Interviewer: The target is a DinB superfamily protein from Thalassoglobus, possibly a single domain of it, with this sequence: MDSTITAFRFTLSYAKDLVHDIDDADMAQMPHPGMNHPAWILGHLALGADFVSLLLGGELETDEQWMKTYGPGSQPIDDRSAYASKAELLSLMDQLYERAEKIASAATEEQLAGPNQTPFLVEQFPTVGDLLIHLLTTHPASHLGQLSAWRRCVGKKSVLGV

The starting binder is a nanobody, numbered sequentially along its chain: QVKLQESGGGLVQPGESLTLSCAVSVRNFSKTSVGWYRQAPGKQREMVASIFLFDYINYLDSVKGRFTVSRDNTKNTVKLQMNSLKPEDTAIYYCNAVRYGGGGPQRYWGQGTQVTVSS

Here is the predicted structure of the unmutated complex.
Amino acid sequence: MDSTITAFRFTLSYAKDLVHDIDDADMAQMPHPGMNHPAWILGHLALGADFVSLLLGGELETDEQWMKTYGPGSQPIDDRSAYASKAELLSLMDQLYERAEKIASAATEEQLAGPNQTPFLVEQFPTVGDLLIHLLTTHPASHLGQLSAWRRCVGKKSVLGV
Amino acid sequence: QVKLQESGGGLVQPGESLTLSCAVSVRNFSKTSVGWYRQAPGKQREMVASIFLFDYINYLDSVKGRFTVSRDNTKNTVKLQMNSLKPEDTAIYYCNAVRYGGGGPQRYWGQGTQVTVSS
């Protein structure tokens, strides 16, 4: 779990670096139809952190509208007004990542061995532990890869030189 | 205490409809994920329909367009409308609830109600 938490912290830091030079007005630009854009990605990752807390006994701090706008099955649109401000997204990510890290660091072997009690990816991640590793590492890594590709589509350089 | 009681099962002909209902006795129903599973003879139990938090609904592919799940938070009930029933839908149908918070998710089951679609 300690190395997983280290990776989770990195994904927050990397997310901030990836958006540091993106103006708030540009956060929902879609260079190609169906491409996930920075506003959606940040809100989706905030929700992912909120789900980490839910799986381990917390309650969701995001609401129904957040789930509809940023959640699984939502479709990003290029209407900037449909999405929260950059400052609000980053503030919520800070809050929810900090909470998720604390709860995940205290997770017991019994909690992690429990069955995945969500409708999400149950075949791929049959236990709480399987889903948590995904939510802490591979899920944010995948979406941050999408954000890095989005940067190149709009003429920006990569952050990590790759 | 969480208790679930199913009703509405029975014997029907192919193409007919049934409505299953489940009374859910739980302290905080609106913050509970609910749904329906089924188990045919000799088969593993499978999810048929679920309502996750904030009305996020998921269906088994083979029932999409034929079955509709709904919940009534004022009556603490979950319903499964089953249309265009097929012999393959024959199973014991179980109401299910997942309560979040309080140390982690906990899943509860009803006793089941038999649905039989004649071949």

Where do they meet?

Designer: The binder's CDR2 rests F52, L53, F54 and Y56 on a largely hydrophobic patch that includes the target's F51, L54, L60, M67, P119 and F120. In CDR3, Y100, P105 and R107 gather around target Q117. All structures and binding effects here are computed, and would need confirming by experiment.

Interviewer: The first round is Y56→N, in CDR2. What happens?

Designer: It gives a large predicted gain and becomes the baseline. Tyrosine lay against the target's M67 and P72. Asparagine still reaches M67 and hydrogen-bonds to the backbone of P72, so a small polar group seems to suit this spot, even though the binder's Y100 and R107 lose hydrogen bonds to target Q117.

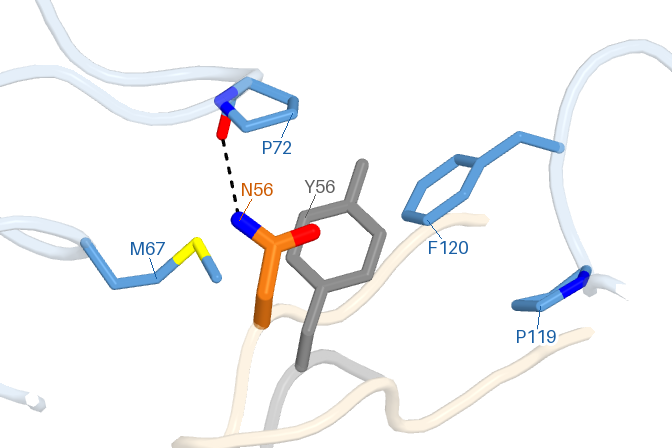
Y56→N beside target M67, P72, P119 and F120, with the old side chain gray, the new one orange and target residues blue. These views use one predicted model apiece and draw its polar contacts as dashes; only those that persist from model to model count as bonds in the text.

Interviewer: What about G101→R, in CDR3?

Designer: The modelled interface deteriorates. Arginine, like glycine, only grazes target G57. The binder's Y100 and R107 regain their hydrogen bonds to target Q117, so the contacts don't explain the loss.

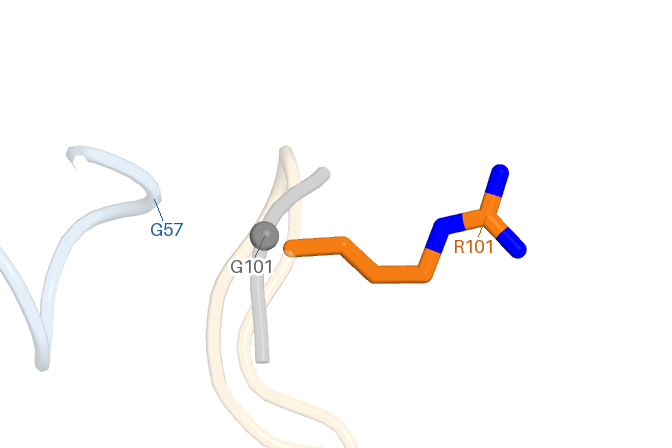
G101→R beside target G57.

Interviewer: And Y100→Q, next door?

Designer: That is expected to reduce affinity. Tyrosine packed against target L54, whereas glutamine hydrogen-bonds to the backbone of target L54 and G58 and leans on G57. Those bonds apparently cannot replace a ring against leucine.

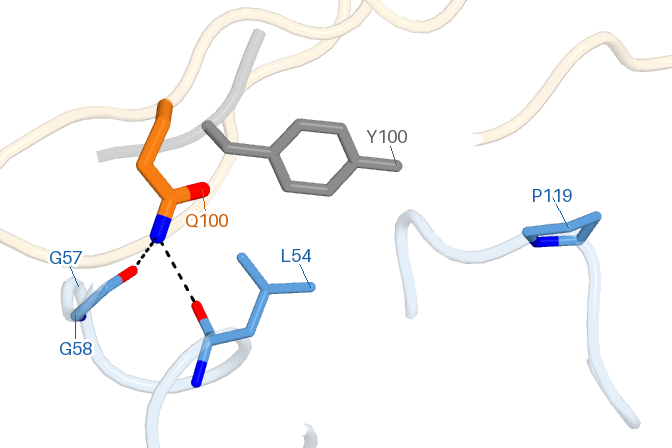
Y100→Q with target L54, G57, G58 and P119.

Interviewer: How does Y100→W compare?

Designer: It is predicted to boost binding, and joins N56 in the baseline. Tryptophan keeps the contact with target L54 and extends to Q117 and T118, while binder R107 recovers a hydrogen bond to Q117. The broader ring probably helps by spanning the target's helix and neighbouring loop.

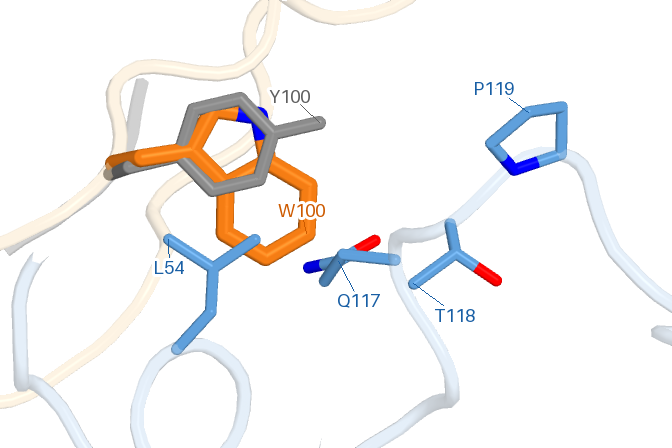
Y100→W with target L54, Q117, T118 and P119.

Interviewer: Back in CDR2, what does F52→W do?

Designer: The result is a predicted loss. Phenylalanine sits among the target's F51, L54, M67, P119 and F120. Tryptophan touches them all and adds T118, but binder N56 comes away from M67. The extra bulk may unsettle an already filled pocket.

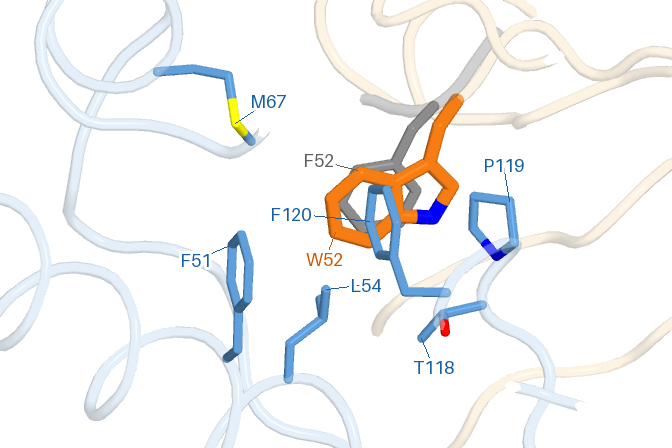
F52→W among target F51, L54, M67, T118, P119 and F120.

Interviewer: And L53→F?

Designer: This is predicted to diminish binding. Either side chain meets the target's L54 and L60, but with the ring present, binder F54 loses target L60 and binder N56 loses target M67. It may be crowding its neighbours.

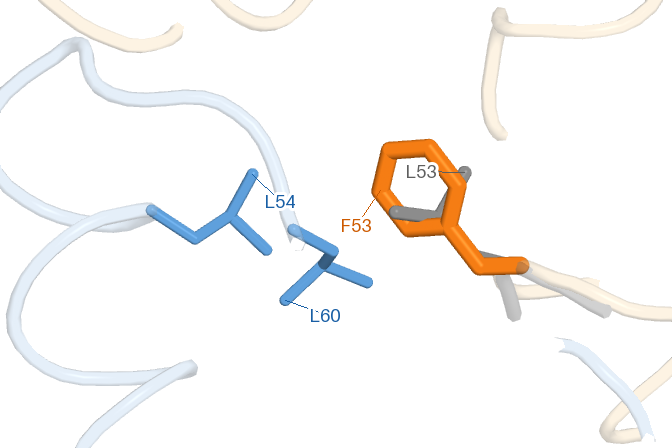
L53→F beside target L54 and L60.

Interviewer: What comes of P105→K, in CDR3?

Designer: A large predicted loss. Proline rested against target Q117, and the lysine variant cannot be placed reliably on the target, so there are no new contacts to interpret. Proline restricts the backbone, and CDR3 may depend on that stiffness.

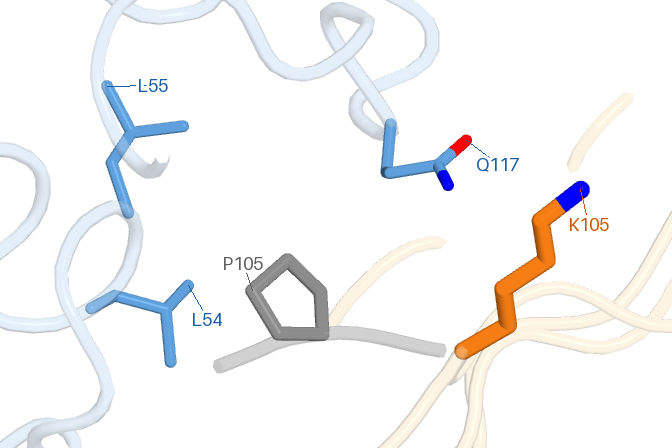
P105→K laid onto the earlier design's pose, with target L54, L55 and Q117.

Interviewer: How does F52→M fare?

Designer: It is expected to reduce affinity sharply, and again no trustworthy binding arrangement emerges. Methionine is hydrophobic, but also flexible and without a flat face. My inference is that the pocket around target F51 and F120 needs phenylalanine's shape as well as its oiliness.

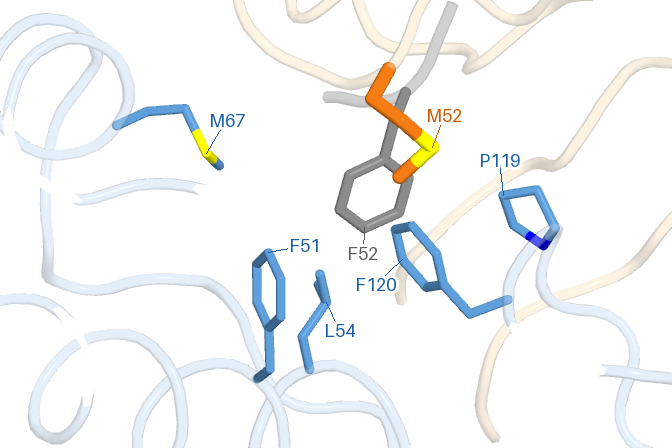
F52→M with target F51, L54, M67, P119 and F120.

Interviewer: What about F54→I, also in CDR2?

Designer: Here the modelled interface deteriorates. Phenylalanine stretched across the target's L60, D63, E64 and M67, and isoleucine retains only E64. A shorter, branched side chain seems unable to cover that surface, and new contacts elsewhere don't compensate.

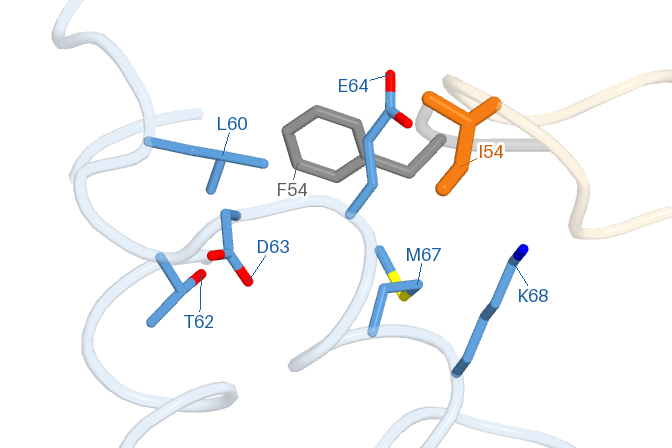
F54→I with target L60, T62, D63, E64, M67 and K68.

Interviewer: And G104→D, in CDR3?

Designer: That is expected to enhance affinity, so the baseline now carries N56, W100 and D104. Glycine merely brushed target G57, while aspartate sits against target Q111 and hydrogen-bonds to it, a natural pairing of carboxylate and amide. Binder G102 also gains a backbone hydrogen bond with G57, suggesting the loop settles more closely.

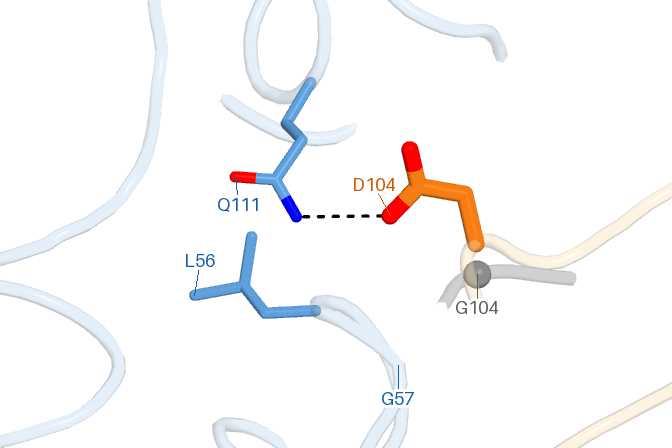
G104→D with target L56, G57 and Q111.

Interviewer: Further along that loop, what does R107→L do?

Designer: It brings a predicted loss. Arginine hydrogen-bonded to both the side chain and backbone of target Q117, and leucine can only lie against it. Binder P105 also loses Q117, and binder G102 its bond with target G57. Hydrogen-bond donors look valuable here.

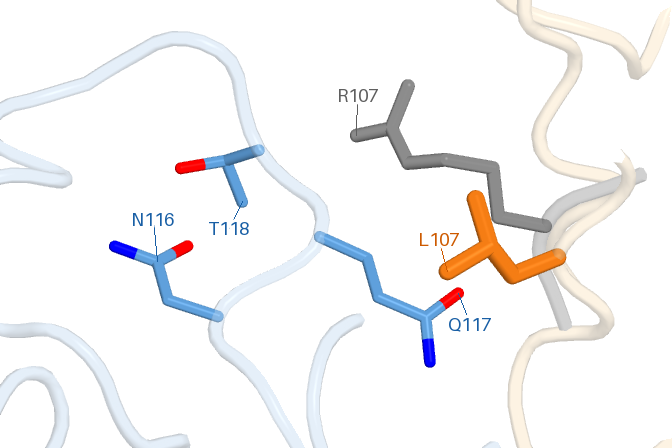
R107→L with target N116, Q117 and T118.

Interviewer: What happens with F52→W on this baseline?

Designer: Once more, it is predicted to diminish binding. Tryptophan keeps the target's F51, M67, P119 and F120 and adds L54, with nothing lost elsewhere. The contacts don't account for this, and the neighbour's lost contact in the earlier round cannot be the general explanation. Phenylalanine may simply fit better.

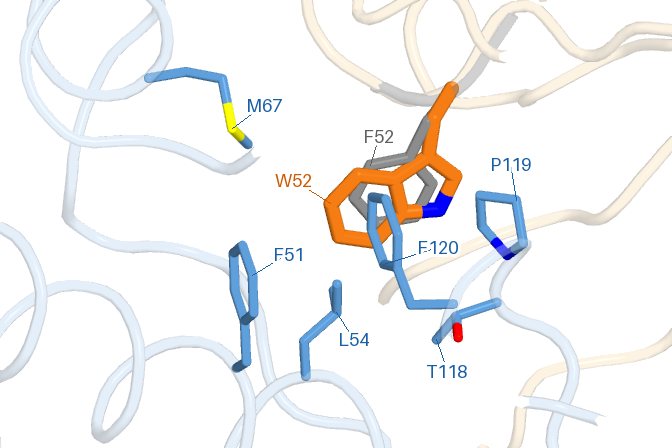
F52→W on the baseline containing D104, with target F51, L54, M67, T118, P119 and F120.

Interviewer: How about G103→M, in CDR3?

Designer: The modelled interface deteriorates markedly. Glycine made a backbone-to-backbone hydrogen bond with target G57, whereas methionine hardly reaches G57 or Q111. Binder G102 and D104 lose their hydrogen bonds to those residues too, so a side chain here probably distorts the turn.

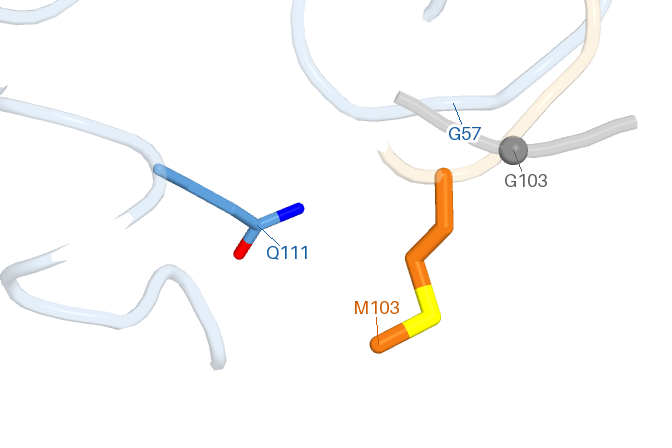
G103→M beside target G57 and Q111.

Interviewer: And G103→W?

Designer: A predicted loss, though less severe. Tryptophan lies against target Q111 and bonds to it through its own backbone, which may partly compensate. But the backbone bonds to target G57 disappear, and binder D104 is parted from Q111.

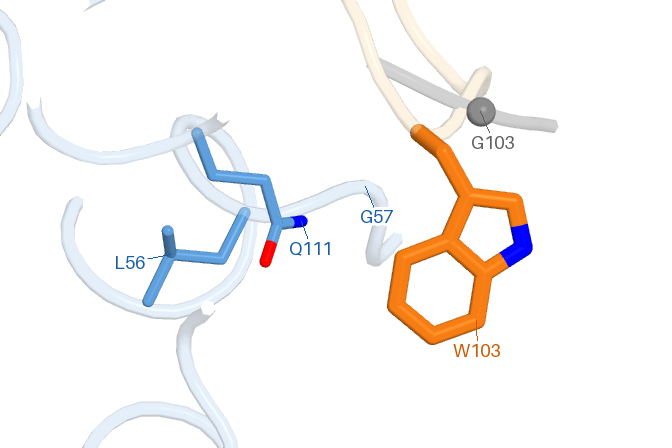
G103→W with target L56, G57 and Q111.

Interviewer: In CDR2, what is the effect of L53→G?

Designer: It is predicted to diminish binding greatly. Glycine leaves the target's L54 and L60 almost uncovered, and the nanobody shifts. Binder N28 and K31 find hydrogen bonds to target E59 and L60, but binder F52 leaves target M67 and P119, and binder N56 releases target P72. Leucine appears to hold CDR2 in position.

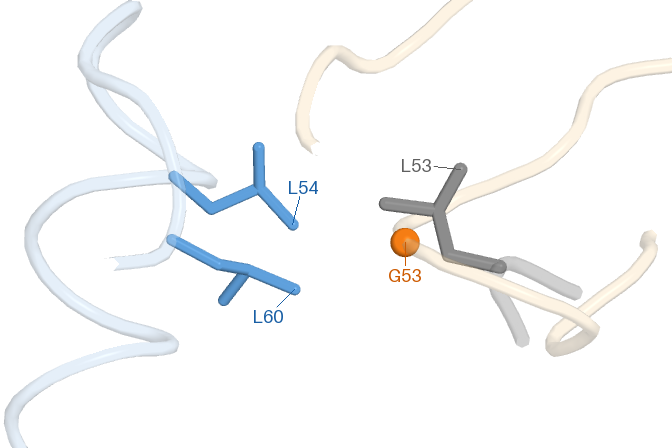
L53→G beside target L54 and L60.

Interviewer: What does G103→N give?

Designer: A large predicted loss. Asparagine only skims the target's L56, G57 and Q111, glycine's backbone bond to G57 is gone, and binder D104 no longer packs against Q111. Every replacement tried here, polar or hydrophobic, loses that bond, suggesting the turn needs glycine's small size or backbone freedom.

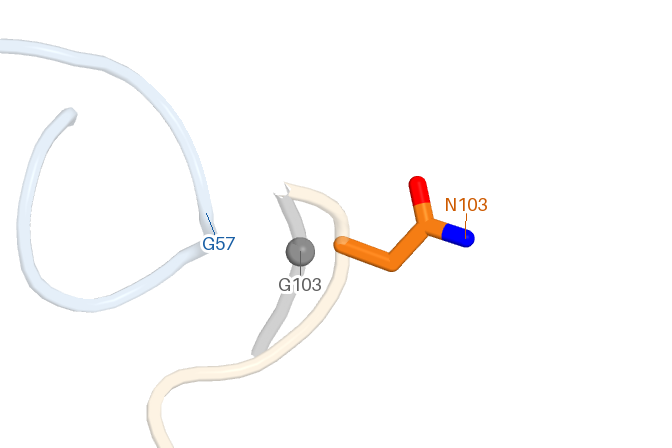
G103→N beside target G57.

Interviewer: And D104→Y?

Designer: That is expected to reduce affinity. Tyrosine still lies against target Q111 but lacks aspartate's hydrogen bond, while binder V98 and P105 lose contact with target Q117 and L55, respectively. The polar pairing seems to matter more than bulk.

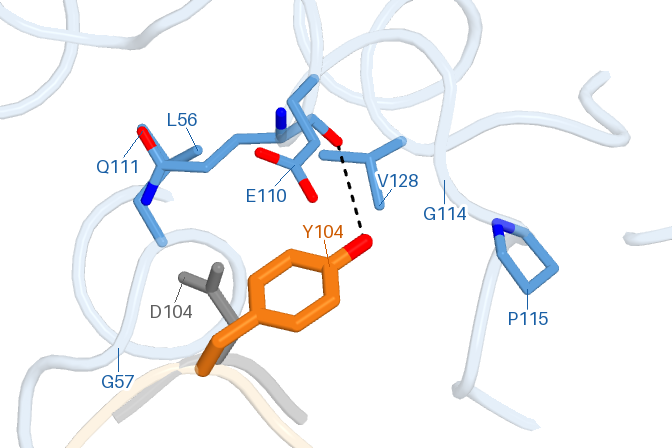
D104→Y with target L56, G57, E110, Q111, G114, P115 and V128.

Interviewer: Which design comes out best overall?

Designer: The one with the substitutions Y56→N + Y100→W + G104→D, a large predicted gain over the start, with a confidently modelled interface.

Its sequence is: QVKLQESGGGLVQPGESLTLSCAVSVRNFSKTSVGWYRQAPGKQREMVASIFLFDNINYLDSVKGRFTVSRDNTKNTVKLQMNSLKPEDTAIYYCNAVRWGGGDPQRYWGQGTQVTVSS

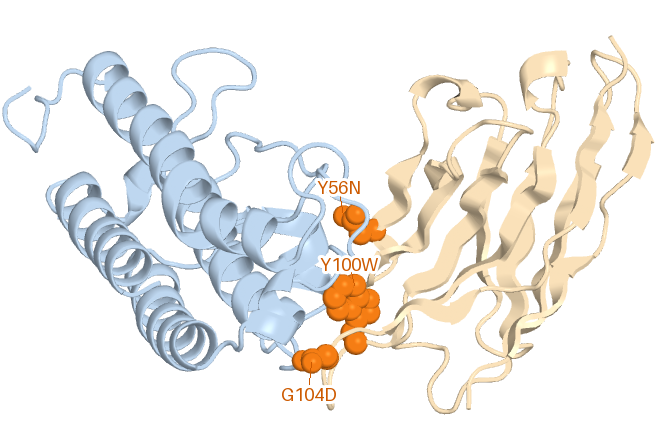
The whole final complex, with the target pale blue, the binder pale orange and side chains that differ from the start as orange spheres.

Interviewer: So what does this target want from a binder?

Designer: In CDR2, the predictions favor closely fitted hydrophobic side chains: phenylalanine at 52 among target F51, M67, P119 and F120, leucine at 53 against target L54 and L60, and phenylalanine at 54 reaching from target L60 to M67. Beside them, they favor a small polar residue at 56 that bonds to the backbone of target P72.

In CDR3, they favor a broad aromatic at 100 spanning target L54, Q117 and T118, and glycines at 101 to 103, with 102 and 103 bonding to the backbone of target G57, although 102 is never varied. Aspartate at 104 pairs with target Q111, while proline at 105 and arginine at 107 engage target Q117.

They argue against enlarging or trimming the CDR2 hydrophobic residues, adding side chains at 101 or 103, replacing the proline with lysine, or trading the hydrogen bonds at 104 and 107 for packing alone.